# Nanobody substitutions at the surface of TorD

The target was the molecular chaperone TorD from Pseudomonadota, and the sequence used may represent one domain of it. The binding site spanned several helices and neighbouring loops, with both hydrophobic and charged side chains. The binder was a nanobody (VHH) of 114 residues.

Target sequence: MNTMTVTLADVAEWLSAQFLAPPDAAMVEAARSVRGQLLLAQMGALLDRPDEMGRLRSLLSADAVPVVVQGLQRSHVALFEGIFRNRSVAPYASVWDGTGRLFGPAVERMQRLLHDLDIRLDEGFHEPPDHLGVQLLALAEALRQPQAARVARVLDELAWTERFAAALGRLDGDGYFGVAARLLPPLLERAGQAVQQAALAQQDAQRAIVCTPGQVQQDASALPACDMQAQVA

Starting nanobody: QVQLVETGGGLVQPGGSLRLSCTASGFTLSTYSMTWYRQAPGKQRELVAVIWPLFESTNYTDSVRGRFTISRDNTKNMVYLQMNSLKPEDTAVYYCNVLLRSSWGQGTQVTVSS

In silico complex, binder last:
Amino acid sequence: MNTMTVTLADVAEWLSAQFLAPPDAAMVEAARSVRGQLLLAQMGALLDRPDEMGRLRSLLSADAVPVVVQGLQRSHVALFEGIFRNRSVAPYASVWDGTGRLFGPAVERMQRLLHDLDIRLDEGFHEPPDHLGVQLLALAEALRQPQAARVARVLDELAWTERFAAALGRLDGDGYFGVAARLLPPLLERAGQAVQQAALAQQDAQRAIVCTPGQVQQDASALPACDMQAQVA
Amino acid sequence: QVQLVETGGGLVQPGGSLRLSCTASGFTLSTYSMTWYRQAPGKQRELVAVIWPLFESTNYTDSVRGRFTISRDNTKNMVYLQMNSLKPEDTAVYYCNVLLRSSWGQGTQVTVSS
Repeated sequence: MNTMTVTLADVAEWLSAQFLAPPDAAMVEAARSVRGQLLLAQMGALLDRPDEMGRLRSLLSADAVPVVVQGLQRSHVALFEGIFRNRSVAPYASVWDGTGRLFGPAVERMQRLLHDLDIRLDEGFHEPPDHLGVQLLALAEALRQPQAARVARVLDELAWTERFAAALGRLDGDGYFGVAARLLPPLLERAGQAVQQAALAQQDAQRAIVCTPGQVQQDASALPACDMQAQVA
Repeated sequence: QVQLVETGGGLVQPGGSLRLSCTASGFTLSTYSMTWYRQAPGKQRELVAVIWPLFESTNYTDSVRGRFTISRDNTKNMVYLQMNSLKPEDTAVYYCNVLLRSSWGQGTQVTVSS
């Protein structure tokens, strides 16, 4: 009866957590449970990536929980916190926007976007606004608070992640974070489809409202301007 | 309208325990990252604990790790913070919130007397 349906926002928030910090024992234990397996399968189906999700499920079940957790912690540090660029992949938009340095223009754009979403990074949160995890939380927020126009802004700020995912895949292969990153392109694609659907619905509603005598219409046909509502119903 | 109401604060001796509760209304908390923050007098608000959705993984600021436990009860739409081995430096107003959101309730005062 009480079946929870996974949404794109849920996937974005889950992926955010994976890149902000390595999965802990509670997450690994939960993922092994019947409910956890169903949730992971739903995420894979939602993104049309059942093979990638199957690989993540296999990795989370590969050994005793403490061994899996320790391996994920080591991998996370090595991949995202290393100082050797040939062995790590920086999860910050500024690094990928052409400068190769932290604290680029993406930071300022994200500060404005987070402000518009009513999201504030506290002192206890040590990642800059252009960190992948922060951008994915912004995406989740935008998807949950029917702010379709702001979803497009967040998707623009995430455009670098296709290159990030490719680079991480070359370095980590079928490892946990390499596979998790392969979920980013389909997530962004599906979020973009949701924006397109919301924009079409808003356009149809606006046509119904704007059908007022004497108003300049953006249409090529004067007659449909007052009847556009009938085609949407 | 999202509303979060914190309860369970009070006066406690060092080494004591308290359990804070956060009741959510206007949304279903099971799909959001939920947090506890605290603000001591004259200091900036700091993140104390987070619990993520779906798999309920948790994280803590270093000063409370091993002493504090965040949990939730999705059937009651509530989040909890179990605080053990309390120290005077834990004295603060405690707030629950959705991760990274800036809208705050009134919080609940925790005072650990030295």

Numbering runs sequentially along each chain and follows no antibody scheme. Each step was made from, and compared with, the best design up to that point, called the parent sequence. All structures and binding effects are computational estimates that experiments would have to confirm.

## 1. W52Y and L100F

Nanobody W52, in CDR2, lay against target A17. L100, in CDR3, packed against target I119, L121 and L137 and formed a backbone hydrogen bond with R120. With both replaced, predicted binding was reduced, and the starting sequence was kept. The variant could not be placed reliably, and neither substitution could be blamed individually.

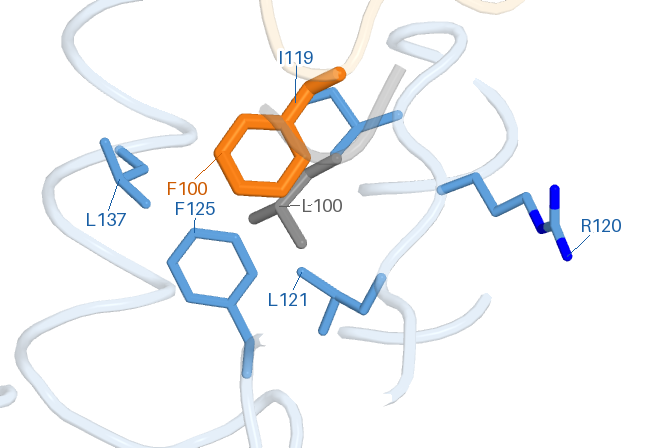
L100F near target I119, R120, L121, F125 and L137, with the old side chain gray, the new one orange and target residues blue. Only one of the repeated predictions is pictured each time, with dashes for its possible hydrogen bonds; the description keeps to bonds found in a majority of the models.

## 2. F55I

F55, in CDR2, sat in a hydrophobic pocket lined by target W14, M27, A30, A31, G36, L39 and L40. Isoleucine came out behind in the prediction and was dropped. Its binding mode was uncertain, but a smaller, branched side chain probably could not fill the space occupied by the ring.

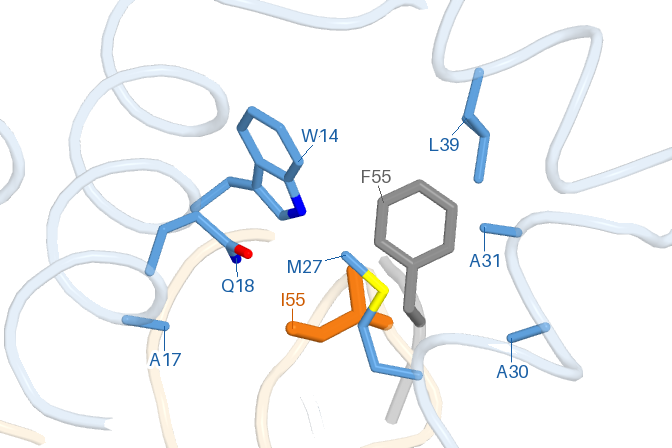
F55I superposed on the parent pose, among target W14, M27, A30, A31 and L39.

## 3. W52R and P53K

These adjacent CDR2 residues rested on the target, W52 against A17 and P53 against E13. Predicted affinity rose, and the double variant became the parent sequence.

R52 formed a salt bridge with target E13, while K53 formed one with D10 and packed against M4 and D10. The nanobody shifted, losing the backbone hydrogen bonds from its T31 to target R144 and from its S33 to E13, as well as the contact of its S57 with M27. Pairing positive charges with this acidic patch probably outweighed those losses, although the step did not separate the two substitutions.

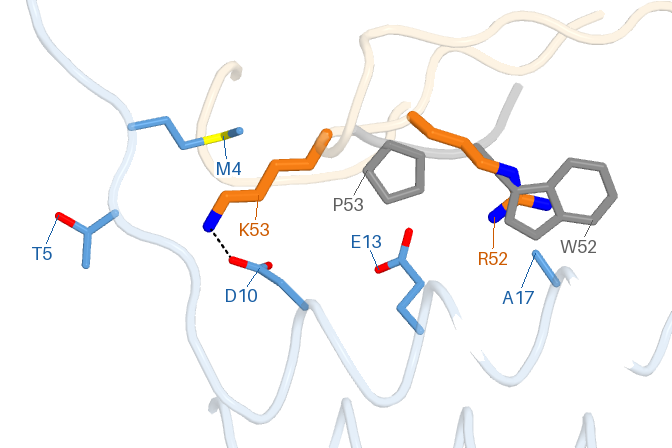
W52R and P53K beside target M4, T5, D10, E13 and A17.

## 4. L29I

L29, in CDR1, had no persistent contact with the target. Predicted binding was essentially unchanged, and leucine stayed. Isoleucine did not engage the target either, consistent with a conservative exchange away from the interface.

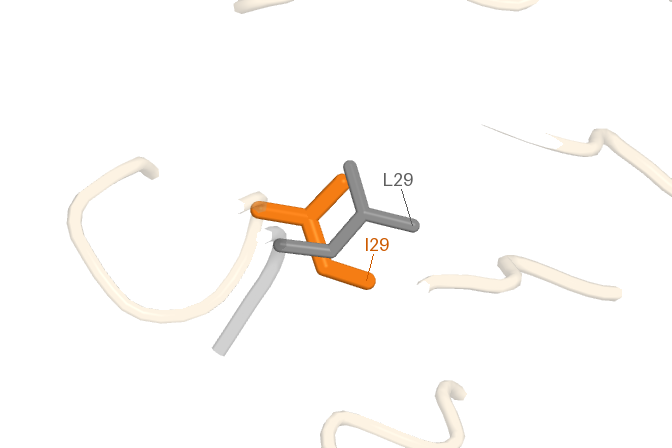
L29I, with no target residue near enough to be drawn.

## 5. L100I

CDR3 residue L100 was still packed against target I119, L121 and L137. The isoleucine variant ranked lower and was set aside. I100 touched I119 and L137 but not L121, suggesting that branching close to the backbone suited this hydrophobic patch less well.

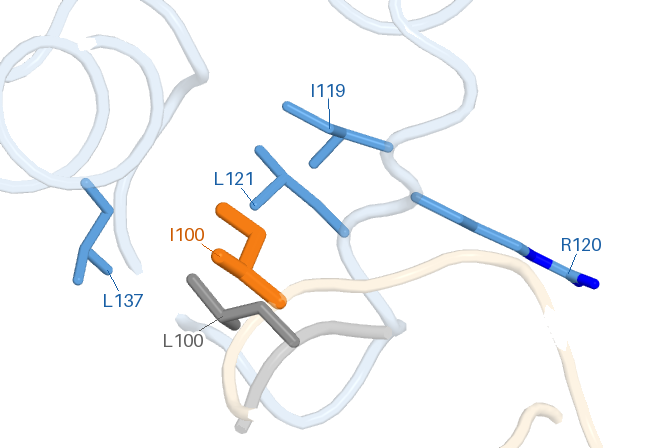
L100I with target I119, R120, L121 and L137.

## 6. F55V and L100F

This step altered both hydrophobic contacts: F55 in the pocket around target W14, M27 and L39, and L100 against target I119, L121 and L137. Predicted binding was much weaker, so the parent sequence stood. No dependable complex emerged. Valine may have left the pocket underfilled, in line with F55I, but the effect of L100F was again not isolated.

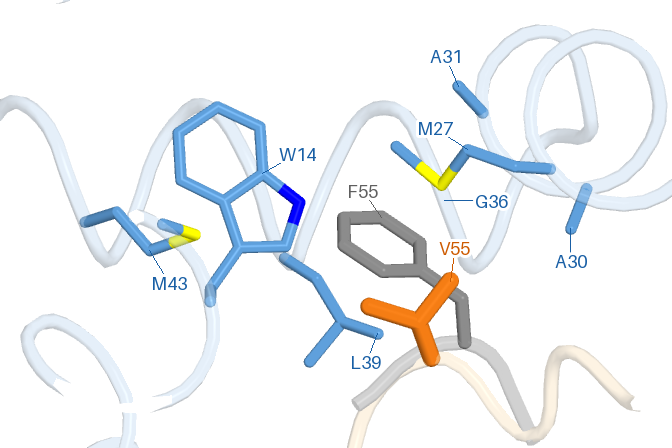
F55V overlaid on the parent pose, near target W14, M27, A30, A31, G36, L39 and M43.

## 7. S33T

The CDR1 residue S33 was hydrogen-bonded to target E13. With threonine, predicted affinity fell, and serine was retained. The variant's placement was unresolved. Because threonine keeps the hydroxyl, its extra methyl group may have crowded the position.

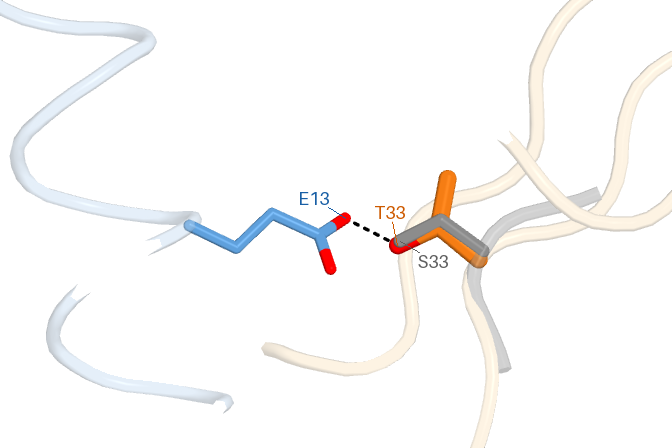
S33T next to target E13.

## 8. S57T

S57, in CDR2, had made no stable target contact since the shift in step 3. Threonine came out far ahead in the prediction and was carried forward. T57 packed against target M27, at the edge of the F55 pocket. The added methyl group plausibly restored packing there, although so small a contact may not account for the whole gain.

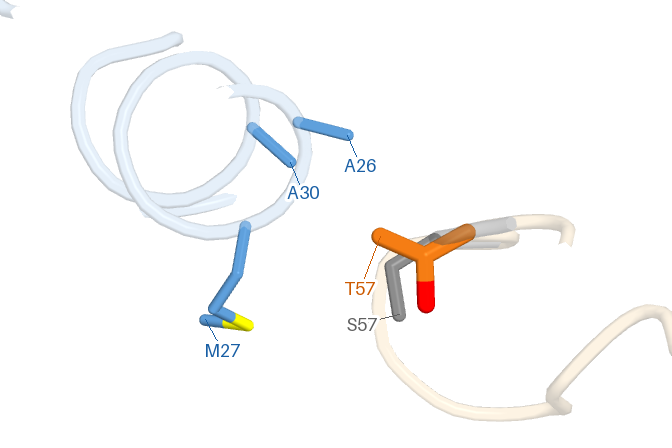
S57T beside target A26, M27 and A30.

## 9. L29I

The CDR1 substitution was repeated in the new parent sequence, where L29 still lay clear of the target. It again made little difference to predicted binding and was not adopted. I29 remained out of contact. Elsewhere, nanobody R101 gained packing against target Q145, and S102 lost a hydrogen bond to the backbone of target D118, with no evident net effect.

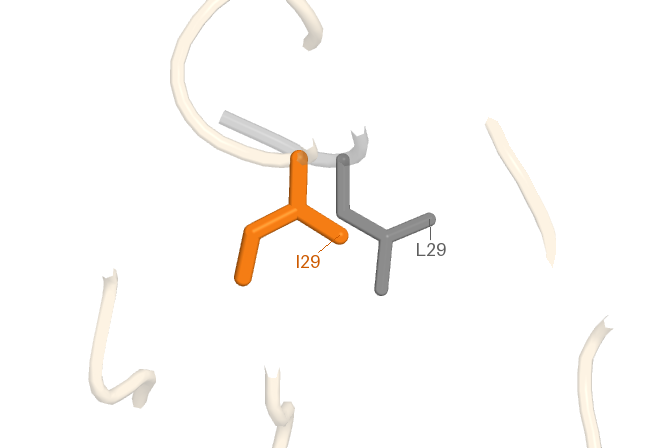
L29I in the T57 background, with no target residue within drawing range.

## 10. S102T

S102, in CDR3, hydrogen-bonded to both the side chain and the backbone of target D118. The variant ranked about level with the parent sequence, which was kept. T102 held the side-chain bond, lost the one to the backbone and packed against target R120, so the changes may have offset each other.

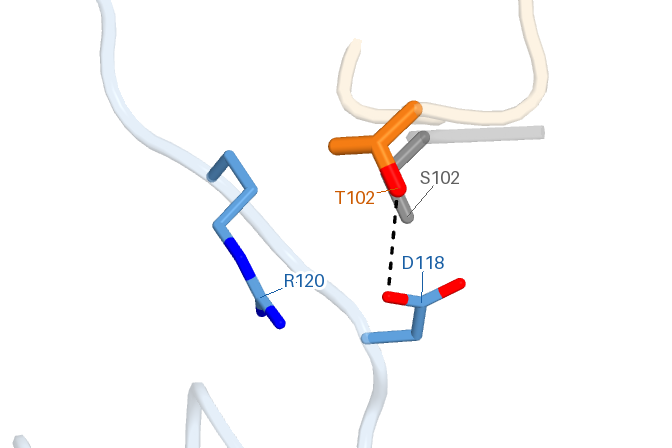
S102T with target D118 and R120.

## 11. R101A

The neighbouring CDR3 residue, R101, formed a salt bridge with target E141. Alanine sharply reduced predicted binding and was rejected. The model gave no trustworthy arrangement of the two proteins. Alanine has neither the charge nor the reach to pair with E141, which suggests that this bridge helped anchor CDR3.

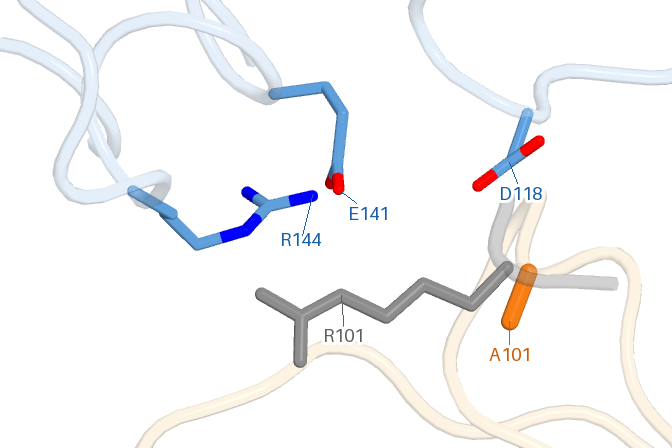
R101A near target D118, E141 and R144.

## 12. K53Y

K53, in CDR2, formed a salt bridge with target D10, packed against M4 and D10, and hydrogen-bonded to the backbone of T5. The tyrosine variant ranked far lower, and lysine remained. Its position on the target was ill defined. A bulky, neutral ring was probably a poor replacement for a flexible, positive side chain beside D10.

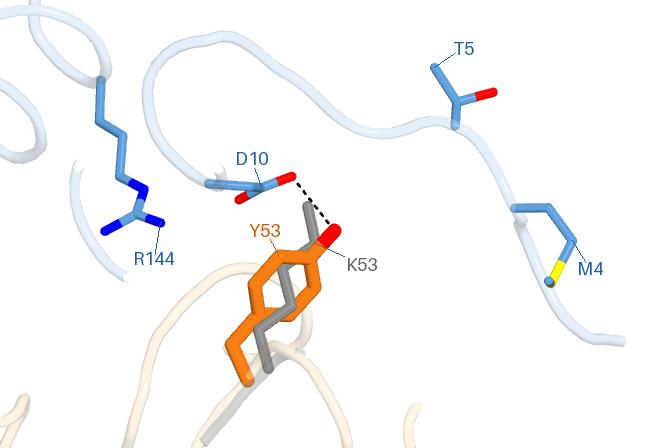
K53Y with target M4, T5, D10 and R144.

## 13. S33R

CDR1 residue S33, still hydrogen-bonded to target E13, was replaced with arginine. Predicted affinity fell steeply, and the substitution was discarded. No reliable binding geometry was found, despite the complementary charge. Together with S33T, this pointed to limited room at the position, and nanobody R52 already supplied a positive partner for E13.

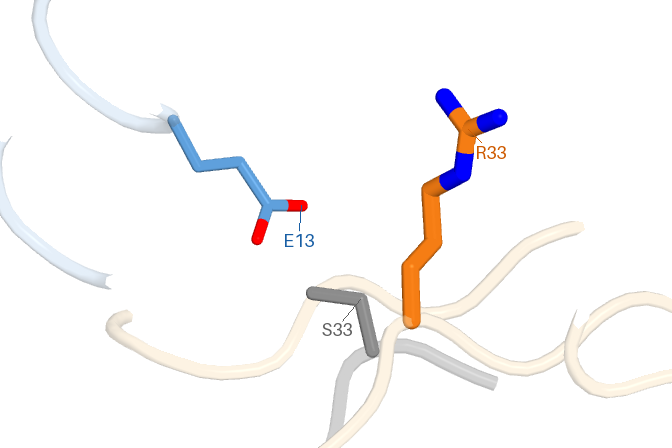
S33R beside target E13.

## 14. K53P

This step restored the original proline in place of K53, which contacted target M4, T5 and D10, while leaving R52 present. The variant came out far behind in the prediction, so the parent sequence was unchanged.

P53 packed against target E13, and several starting contacts returned: backbone hydrogen bonds from nanobody T31 to target R144 and from S33 to E13, and L54 packing against target L39. However, the salt bridges from R52 to target E13 and from R101 to target E141 disappeared, as did framework L47 packing against target D122. Lysine therefore seemed to support the shifted pose as well as pairing with D10.

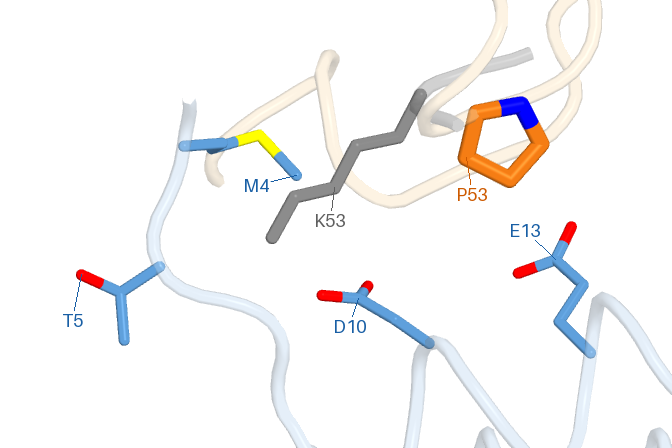
K53P near target M4, T5, D10 and E13.

## 15. L100Y

In this parent sequence, CDR3 residue L100 packed against target I119 and L137. Predicted binding was stronger with tyrosine, which was adopted.

Y100 packed against target L121 and L137 and formed the backbone hydrogen bond with R120 seen in the starting design. Nanobody S102 gained packing and a backbone-to-backbone bond with target D118, and S103 also hydrogen-bonded to D118. Contacts from nanobody L47 to target D122 and from K53 to target M4 were lost. The ring may have seated CDR3 more closely along the target loop. The role of its hydroxyl remained unclear, since phenylalanine was never tested alone.

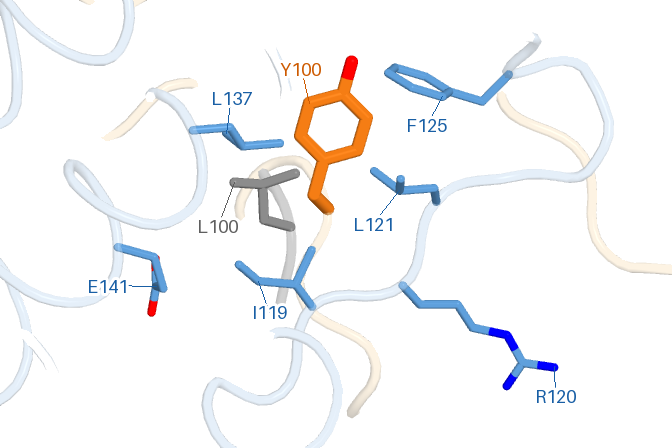
L100Y among target I119, R120, L121, F125, L137 and E141.

## 16. T31D

Nanobody T31, in CDR1, only grazed target R144. Aspartate improved predicted binding and was retained. D31 was similarly marginal to R144, so the contacts did not explain the gain. Longer-range attraction to the arginine was possible, but no salt bridge appeared.

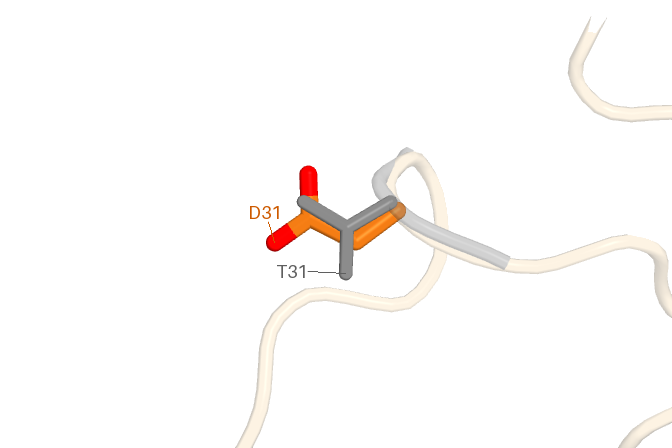
T31D, with no target residue close enough to be shown.

## Final design and target preferences

The best design carried T31D, W52R, P53K, S57T and L100Y. It ranked far higher than the starting nanobody in predicted binding, and its interface was modelled with confidence.

Final nanobody: QVQLVETGGGLVQPGGSLRLSCTASGFTLSDYSMTWYRQAPGKQRELVAVIRKLFETTNYTDSVRGRFTISRDNTKNMVYLQMNSLKPEDTAVYYCNVLYRSSWGQGTQVTVSS

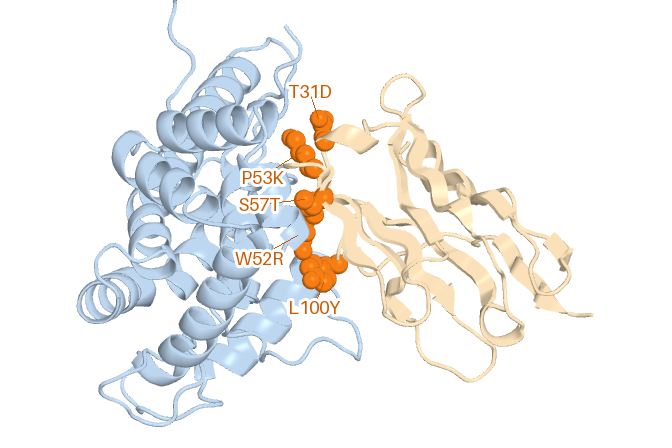
The final complex, with the target pale blue, the nanobody pale orange and side chains that differ from the start as orange spheres.

The predictions favored an aromatic side chain on each of two hydrophobic surfaces. Nanobody F55 filled the pocket around target W14, M27 and L39, with L54 packed alongside, while Y100 covered target L121, F125 and L137. Positive side chains matched the acidic residues: nanobody R52 with target E13, K53 with D10 and R101 with E141. The evidence was most direct for K53 and R101, as R52 was never varied alone. Untested framework residues also made contact, including an R45 salt bridge with target D122.

Small polar residues suited the remaining sites, with serine at nanobody position 33 bonding to target E13 and serines at 102 and 103 bonding to target D118. Threonine was strongly preferred to serine at 57, although its M27 contact was not persistent in the final model, and aspartate was preferred to threonine at 31. L29I and S102T were neutral. The predictions argued against smaller branched residues at 55, isoleucine at 100, side chains larger than serine at 33, and removing the positive charge at 53 or 101.